# Mutating a Minibinder Against a GNAT-Family Acetyltransferase

The target is an acetyltransferase (GNAT) family protein from Bacteria, and the binder is a 94-residue minibinder.

Target sequence: MQVRPADAGEIDYLAQLWHDAWHGSHAHLAPLELVRLRTLENFRDRLAVKLPDVCVVGPAGAPLGLCALKGDELNQLFVSPQAHGTGVAAALIADAEARLAARGVELAWLACAVGNMRAARFYEKSGWRNAGTFVMMSETSNGPFPVDQWRFEKQLTRTN

Starting binder sequence: SEKEVEELLENLTEKNKKKIAKMLRKLLKKLEKKVKGMEPGEEAEKAKKALRIFRYLIKVMIKKLAEAESEEDVEYLQRYYKHVAKLAREIERR

Every structure and every outcome described here comes from a computer model's prediction; no binding has been measured in an assay.

## Tyr80Phe

Tyr80 sits on the binder's helix 4. In the starting design its side chain hydrogen-bonds to the backbone of the target's Ala48 and packs against the target's Pro52. The change to phenylalanine keeps the aromatic ring and removes only the hydroxyl.

The mutant ranks far worse than the starting design, which remains the running best. The model finds no reliable placement for Phe80, so its contacts cannot be compared. Since the hydroxyl is the only thing removed, this design probably depends on its hydrogen bond.

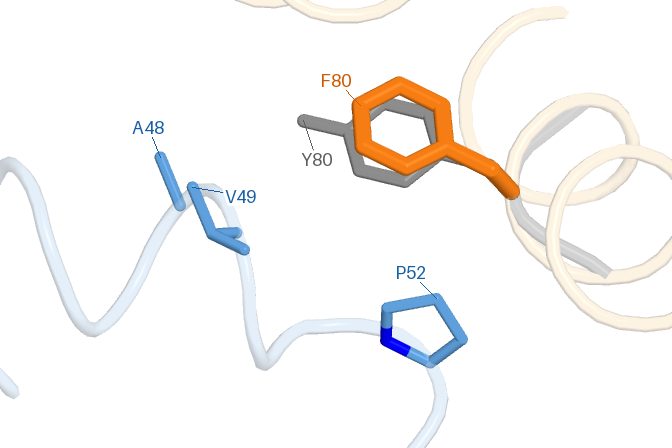
Close-up of Tyr80Phe laid onto the earlier design's pose, with the old side chain in gray, the new one in orange and the target's Ala48, Val49 and Pro52 in blue. In every panel, a dashed line is a polar contact in that particular model; a bond that most other predictions lack is treated as absent in the text.

## Glu43Asp

Glu43 lies on the binder's helix 3 and has no lasting contact with the target. Aspartate keeps the negative charge on a side chain one carbon shorter.

This mutant ranks better and becomes the new running best, so Asp43 is carried forward. Asp43 does not touch the target either, and the contacts offer no explanation for the gain.

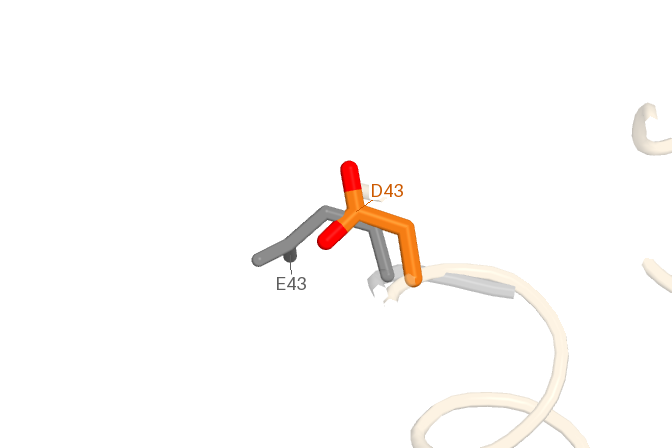
Close-up of Glu43Asp, where no target residue is close enough to be drawn.

## Arg25Tyr and Ile53Asn

Two changes are made together. Arg25, on the binder's helix 2, has no steady contact with the target. Ile53, on helix 3, packs against the target's Gly9, which lies in a helix.

Together they are predicted to weaken binding by a large margin, and the running best stays as it was. Tyr25 still makes no steady contact. Asn53 gains hydrogen bonds to the backbone of the target's Ala8 and Gly9, but elsewhere the binder's Tyr56 loses its hydrogen bond to Asp45 and its packing on Ala48. Polar asparagine may suit this spot less well than greasy isoleucine, though the pair leaves the blame undivided.

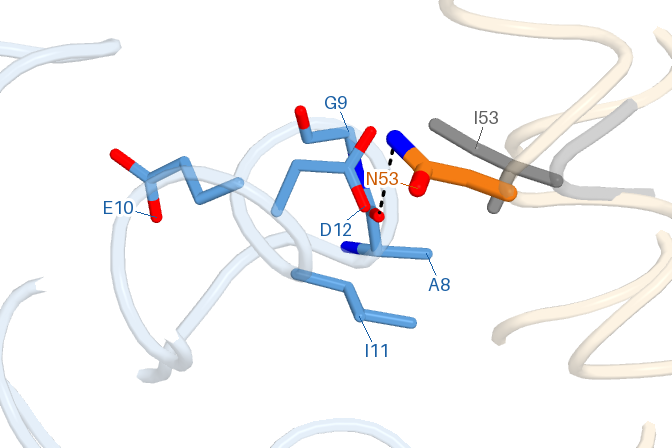
Close-up of Ile53Asn with the target's Ala8, Gly9, Glu10, Ile11 and Asp12.

## Tyr56Asp and Leu57Ser

Both changes fall on the binder's helix 3. Tyr56 packs against the target's Arg44, Asp45 and Ala48, and hydrogen-bonds to both the backbone and the side chain of Asp45. Its neighbor Leu57 packs on the target's Leu51.

By the score, the double mutant is greatly inferior, and it is not kept. Neither new residue holds a steady contact with the target. Aspartate brings negative charge toward the target's own Asp45, and serine is too small and polar to replace leucine's packing. Either could plausibly cause the loss, and this mutant cannot separate them.

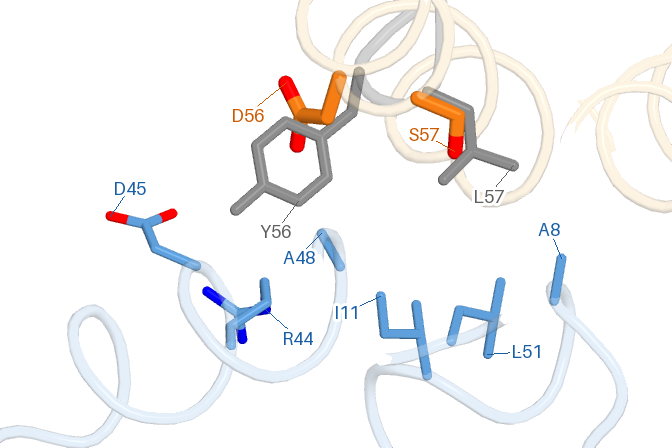
Close-up of Tyr56Asp and Leu57Ser with the target's Ala8, Ile11, Arg44, Asp45, Ala48 and Leu51.

## Met61Phe and Ser70Asn

Met61 is on the binder's helix 3, and Ser70 is in the loop between helices 3 and 4. Neither has a steady contact with the target.

The pair ranks better than the running best and replaces it, so Phe61 and Asn70 both go forward. The new residues do not touch the target themselves. Around them, Tyr56 gains packing on the target's Ile11 and a hydrogen bond to the backbone of Arg44, and Val60 gains packing on Ala48, while Arg79 loses its packing on Pro52. An indirect effect through the binder's own shape is possible, but which change matters is unknown.

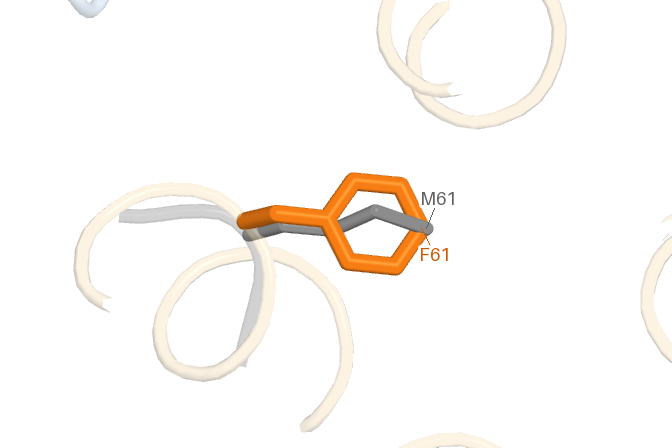
Close-up of Met61Phe, where no target residue is close enough to be drawn.

## Lys64Met and Tyr76Ile

Lys64, on the binder's helix 3, packs against the target's Val49. Tyr76, on helix 4, hydrogen-bonds to the backbone of Val49 and packs on Pro52.

Predicted binding is much weaker with both changes, and the running best stands. Met64 has no steady contact, and Ile76 makes only slight contact with Pro52. Tyr56 also loses several contacts, including its hydrogen bonds to the backbone of Arg44 and Asp45. Isoleucine cannot supply tyrosine's hydrogen bond or its ring, which may explain part of the drop, but Lys64Met could contribute too.

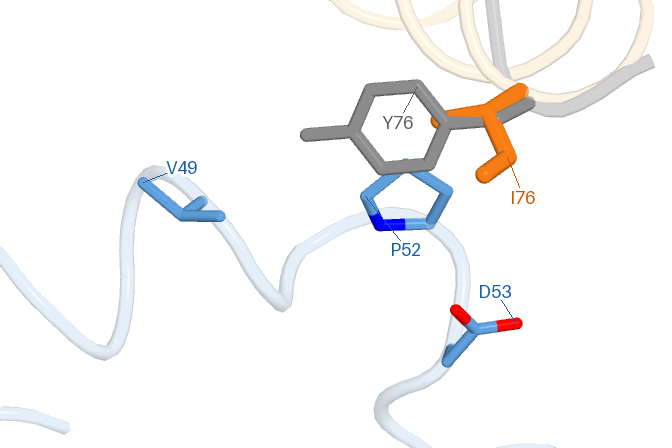
Close-up of Tyr76Ile with the target's Val49, Pro52 and Asp53.

## Tyr56Arg

In the running best, Tyr56 packs on the target's Ile11, Arg44 and Ala48, and hydrogen-bonds to the backbone of Arg44 and Asp45 and to the side chain of Asp45. Here arginine replaces it.

The mutant ranks better and becomes the running best. Arg56 forms salt bridges with the target's Glu41 and Asp45 and still packs on Arg44 and Ala48, although its charge sits close to the like charge of Arg44. Elsewhere, Arg79 regains its contacts with Pro52, while Ile53 and Lys64 each lose a packing contact. Pairing with the two acidic residues may help, though how much is unclear.

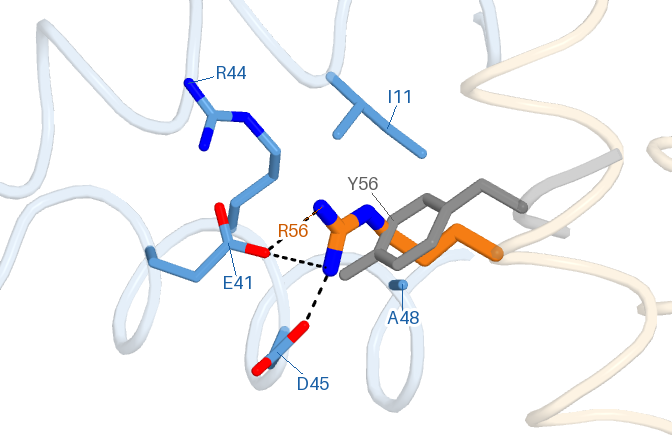
Close-up of Tyr56Arg with the target's Ile11, Glu41, Arg44, Asp45 and Ala48.

## Arg79Leu

Arg79, on the binder's helix 4, forms a salt bridge with the target's Asp53, hydrogen-bonds to the backbone of Pro52 and packs on that proline. Both target residues are in a loop. Leucine is greasy and uncharged.

This change ranks far worse, so Arg79 stays. Leu79 has only faint contact with Pro52. New contacts appear elsewhere, including a hydrogen bond from Tyr76 to Asp53, yet they do not rescue the mutant. The likely reason is the lost positive charge opposite Asp53.

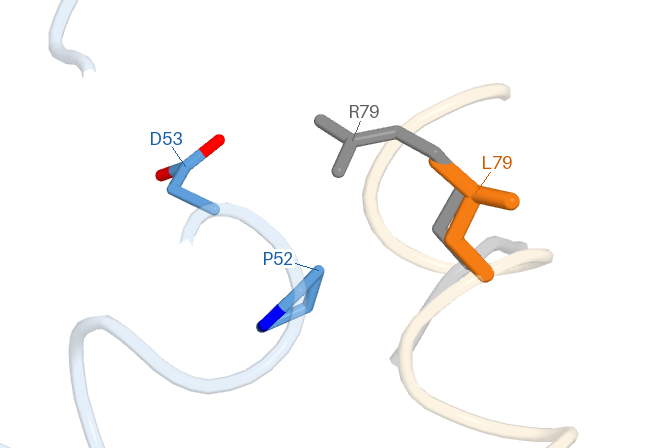
Close-up of Arg79Leu with the target's Pro52 and Asp53.

## Arg56Gln

Arg56 now holds the salt bridges to the target's Glu41 and Asp45 and packs on Arg44 and Ala48. Glutamine is polar but carries no charge.

The mutant ranks about level with the running best, which is retained. Gln56 keeps the packing on Arg44 and Ala48 and hydrogen-bonds to Asp45. A full positive charge therefore seems unnecessary here, perhaps because losing the salt bridges also removes the repulsion from Arg44.

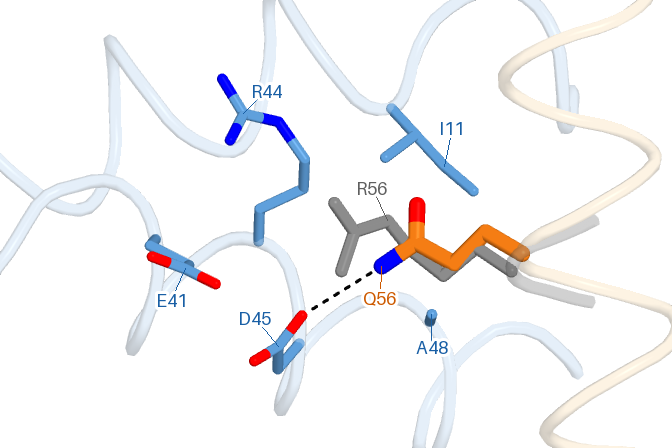
Close-up of Arg56Gln with the target's Ile11, Glu41, Arg44, Asp45 and Ala48.

## His83Lys

His83, on the binder's helix 4, packs against the target's Leu51. Lysine is longer and positively charged.

The score barely separates the two designs, and His83 is kept. Lys83 still packs on Leu51 and adds a hydrogen bond to the backbone of the target's Ala6, while Arg79 loses its hydrogen bond and packing at Pro52. Gains and losses may simply offset each other.

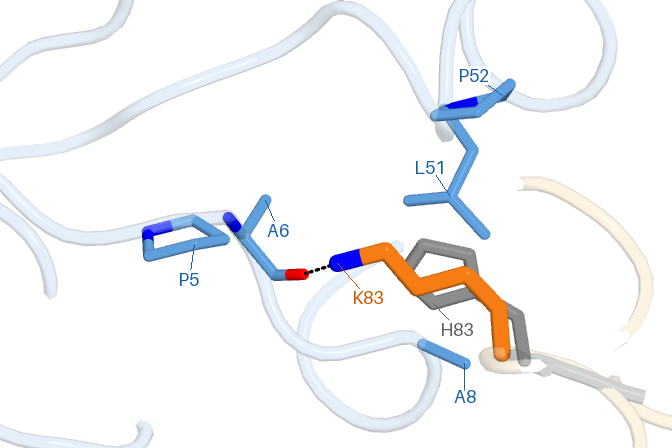
Close-up of His83Lys with the target's Pro5, Ala6, Ala8, Leu51 and Pro52.

## Tyr80Phe in the Arg56 Background

The first change is tried again, now in a binder that carries Asp43, Arg56, Phe61 and Asn70. Tyr80 hydrogen-bonds to the backbone of the target's Ala48 and packs on Ala48 and Pro52.

This time the mutant ranks about the same as the running best, which stays in place. Phe80 has a confident position and packs on Pro52. Leu57 gains packing on Ala48, while Arg79 loses its hydrogen bond and packing at Pro52. The hydroxyl appears less critical in this background, but which of the carried changes makes the difference is not known.

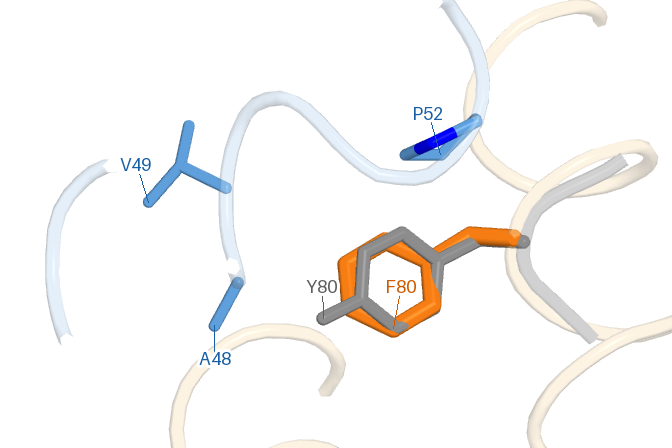
Close-up of Tyr80Phe in the later background with the target's Ala48, Val49 and Pro52.

## Tyr80Trp

The same tyrosine, with the same contacts to Ala48 and Pro52, is now replaced by tryptophan, which is aromatic but larger.

Tryptophan ranks far lower, and Tyr80 remains. The model gives no trustworthy placement for Trp80, so there are no new contacts to read. As phenylalanine is tolerated in this same background, the extra bulk is the likelier problem.

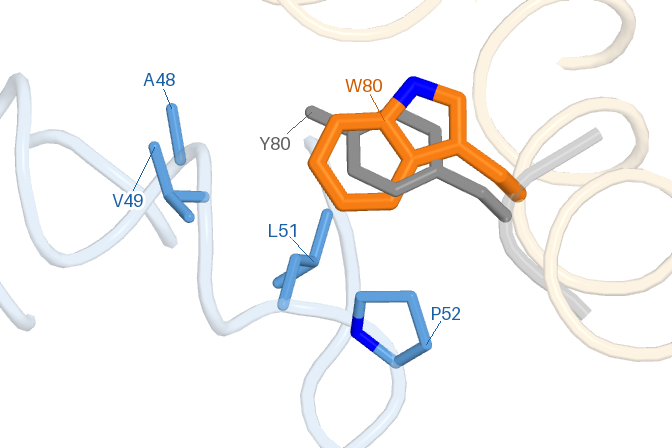
Close-up of Tyr80Trp with the target's Ala48, Val49, Leu51 and Pro52.

## Tyr76Val

Tyr76 hydrogen-bonds to the backbone of the target's Val49 and packs on Pro52. Valine is smaller, with neither ring nor hydroxyl, and this time the position is changed alone.

The mutant ranks worse, and the running best is unchanged. Val76 just grazes Pro52, and Arg79 loses its packing there as well. A small aliphatic side chain probably cannot replace the tyrosine's reach and hydrogen bond.

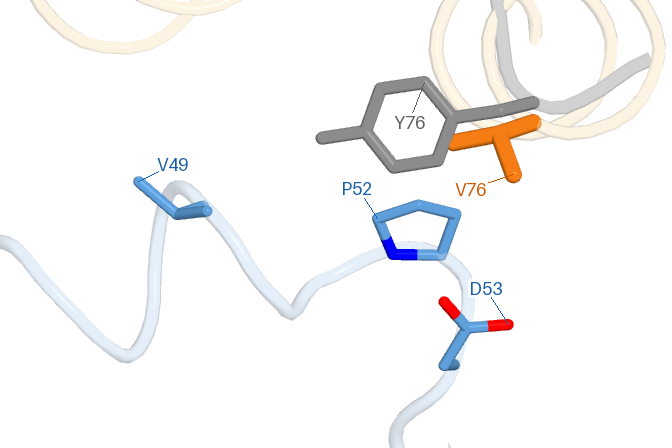
Close-up of Tyr76Val with the target's Val49, Pro52 and Asp53.

## Arg79Tyr and Tyr80Ile

These neighbors on helix 4 change together. Arg79 makes the salt bridge to the target's Asp53 and the contacts with Pro52; Tyr80 bonds to the backbone of Ala48 and packs on Ala48 and Pro52.

The double mutant is far inferior by the score and is dropped. Neither new side chain can be placed with confidence. Losing the charge at 79 and the aromatic ring at 80 may both hurt, but their shares cannot be told apart.

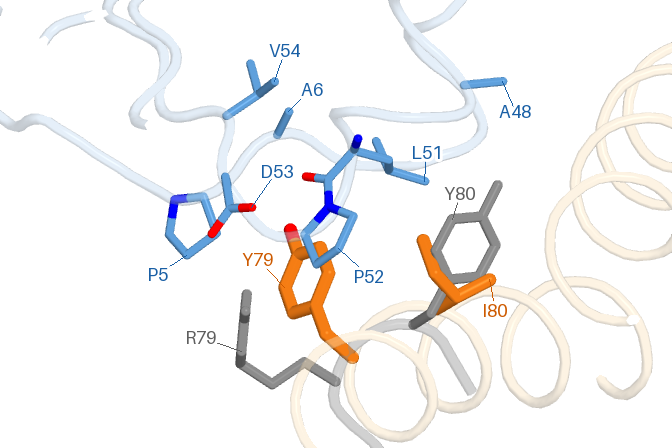
Close-up of Arg79Tyr and Tyr80Ile laid onto the earlier design's pose, with the target's Pro5, Ala6, Ala48, Leu51, Pro52, Asp53 and Val54.

## Arg56Val

Arg56, with its salt bridges to Glu41 and Asp45 and its packing on Arg44 and Ala48, is replaced by a short, greasy valine.

The outcome is again about level, and Arg56 is kept. Val56 retains only a light touch on Ala48, Leu57 loses its packing on Leu51, and the binder's Arg52 comes close to the like-charged Arg44. The contacts do not explain why so much can be lost at so little predicted cost.

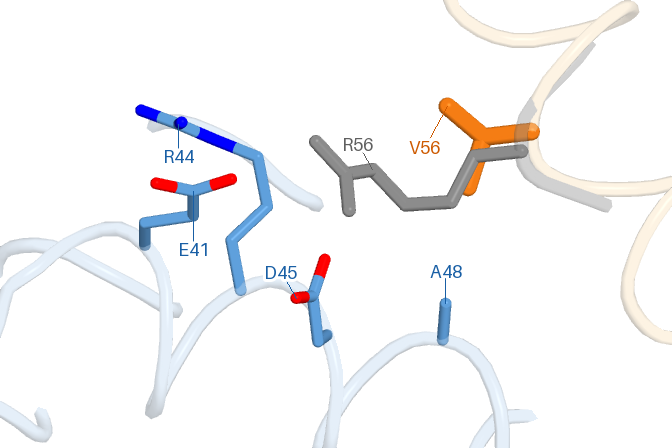
Close-up of Arg56Val with the target's Glu41, Arg44, Asp45 and Ala48.

## Val60Ile

Val60, on the binder's helix 3, packs on the target's Ala48 and Val49. Isoleucine adds one carbon and remains greasy.

There is no clear shift in rank, so Val60 stays. Ile60 packs on the same two residues, with small packing gains at Ile53 and Tyr80. The side chains are so alike that a similar result is unsurprising.

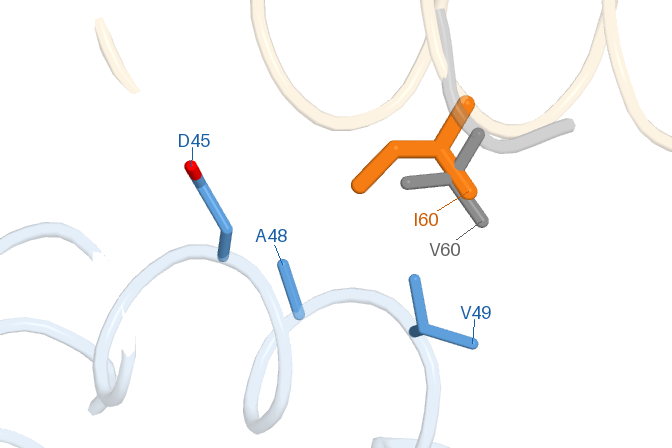
Close-up of Val60Ile with the target's Asp45, Ala48 and Val49.

## Arg79Gln

Arg79 is tested once more, still bridging to the target's Asp53 and contacting Pro52. Glutamine is polar but uncharged.

Predicted binding weakens greatly, and the running best keeps its arginine. Gln79 has little more than marginal contact with Pro52. Polarity alone does not seem to be enough, which again points to the positive charge facing Asp53.

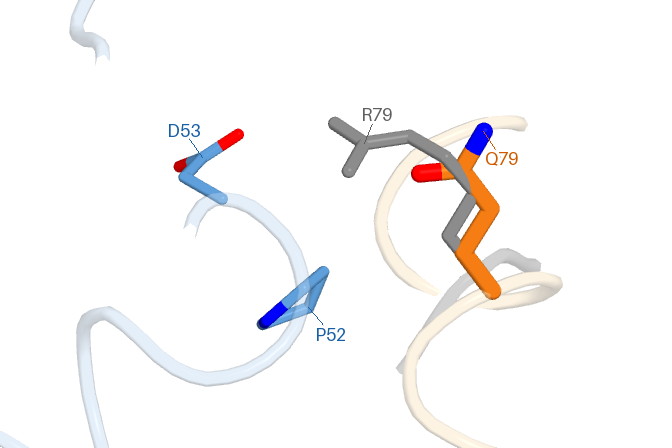
Close-up of Arg79Gln with the target's Pro52 and Asp53.

## The Final Design

The overall best is the Tyr56Arg mutant, which carries Glu43Asp, Tyr56Arg, Met61Phe and Ser70Asn. It ranks far better than the starting design.

Final binder sequence: SEKEVEELLENLTEKNKKKIAKMLRKLLKKLEKKVKGMEPGEDAEKAKKALRIFRRLIKVFIKKLAEAENEEDVEYLQRYYKHVAKLAREIERR

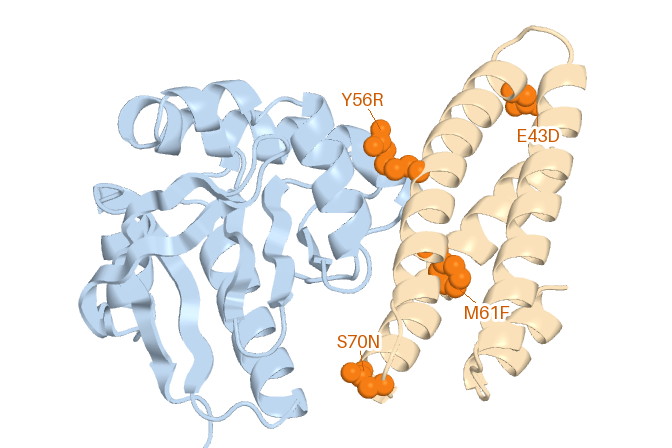
The whole final complex, with the target in pale blue, the binder in pale orange and the side chains that differ from the start as orange spheres.

## What This Target Wants From a Binder

The predictions favor a binder whose helix 4 grips the end of the target's helix at Ala48 to Leu51 and the loop at Pro52 and Asp53. Position 79 is the clearest case: it wants arginine, since both single replacements without the charge rank far worse. Position 76 favors tyrosine over small aliphatic residues. Position 80 wants an aromatic ring of moderate size. Tyrosine is the safer choice, as phenylalanine is tolerated only in the later background, and tryptophan should be avoided.

On helix 3, position 60 accepts either valine or isoleucine against Ala48 and Val49. Greasy residues at 53 and 57 look sensible, but their replacements were tested only in pairs. Position 56 is permissive: arginine, glutamine and valine rank about level, while aspartate did badly only alongside a second change. Position 83 accepts histidine or lysine.

In the final model, Arg52 and Lys86 also form salt bridges with the target's Asp12 and Asp7, which suits this acidic surface, though neither was tested. Finally, changes at 43, and at 61 and 70 together, improve the ranking without touching the target, so residues outside the interface deserve attention too.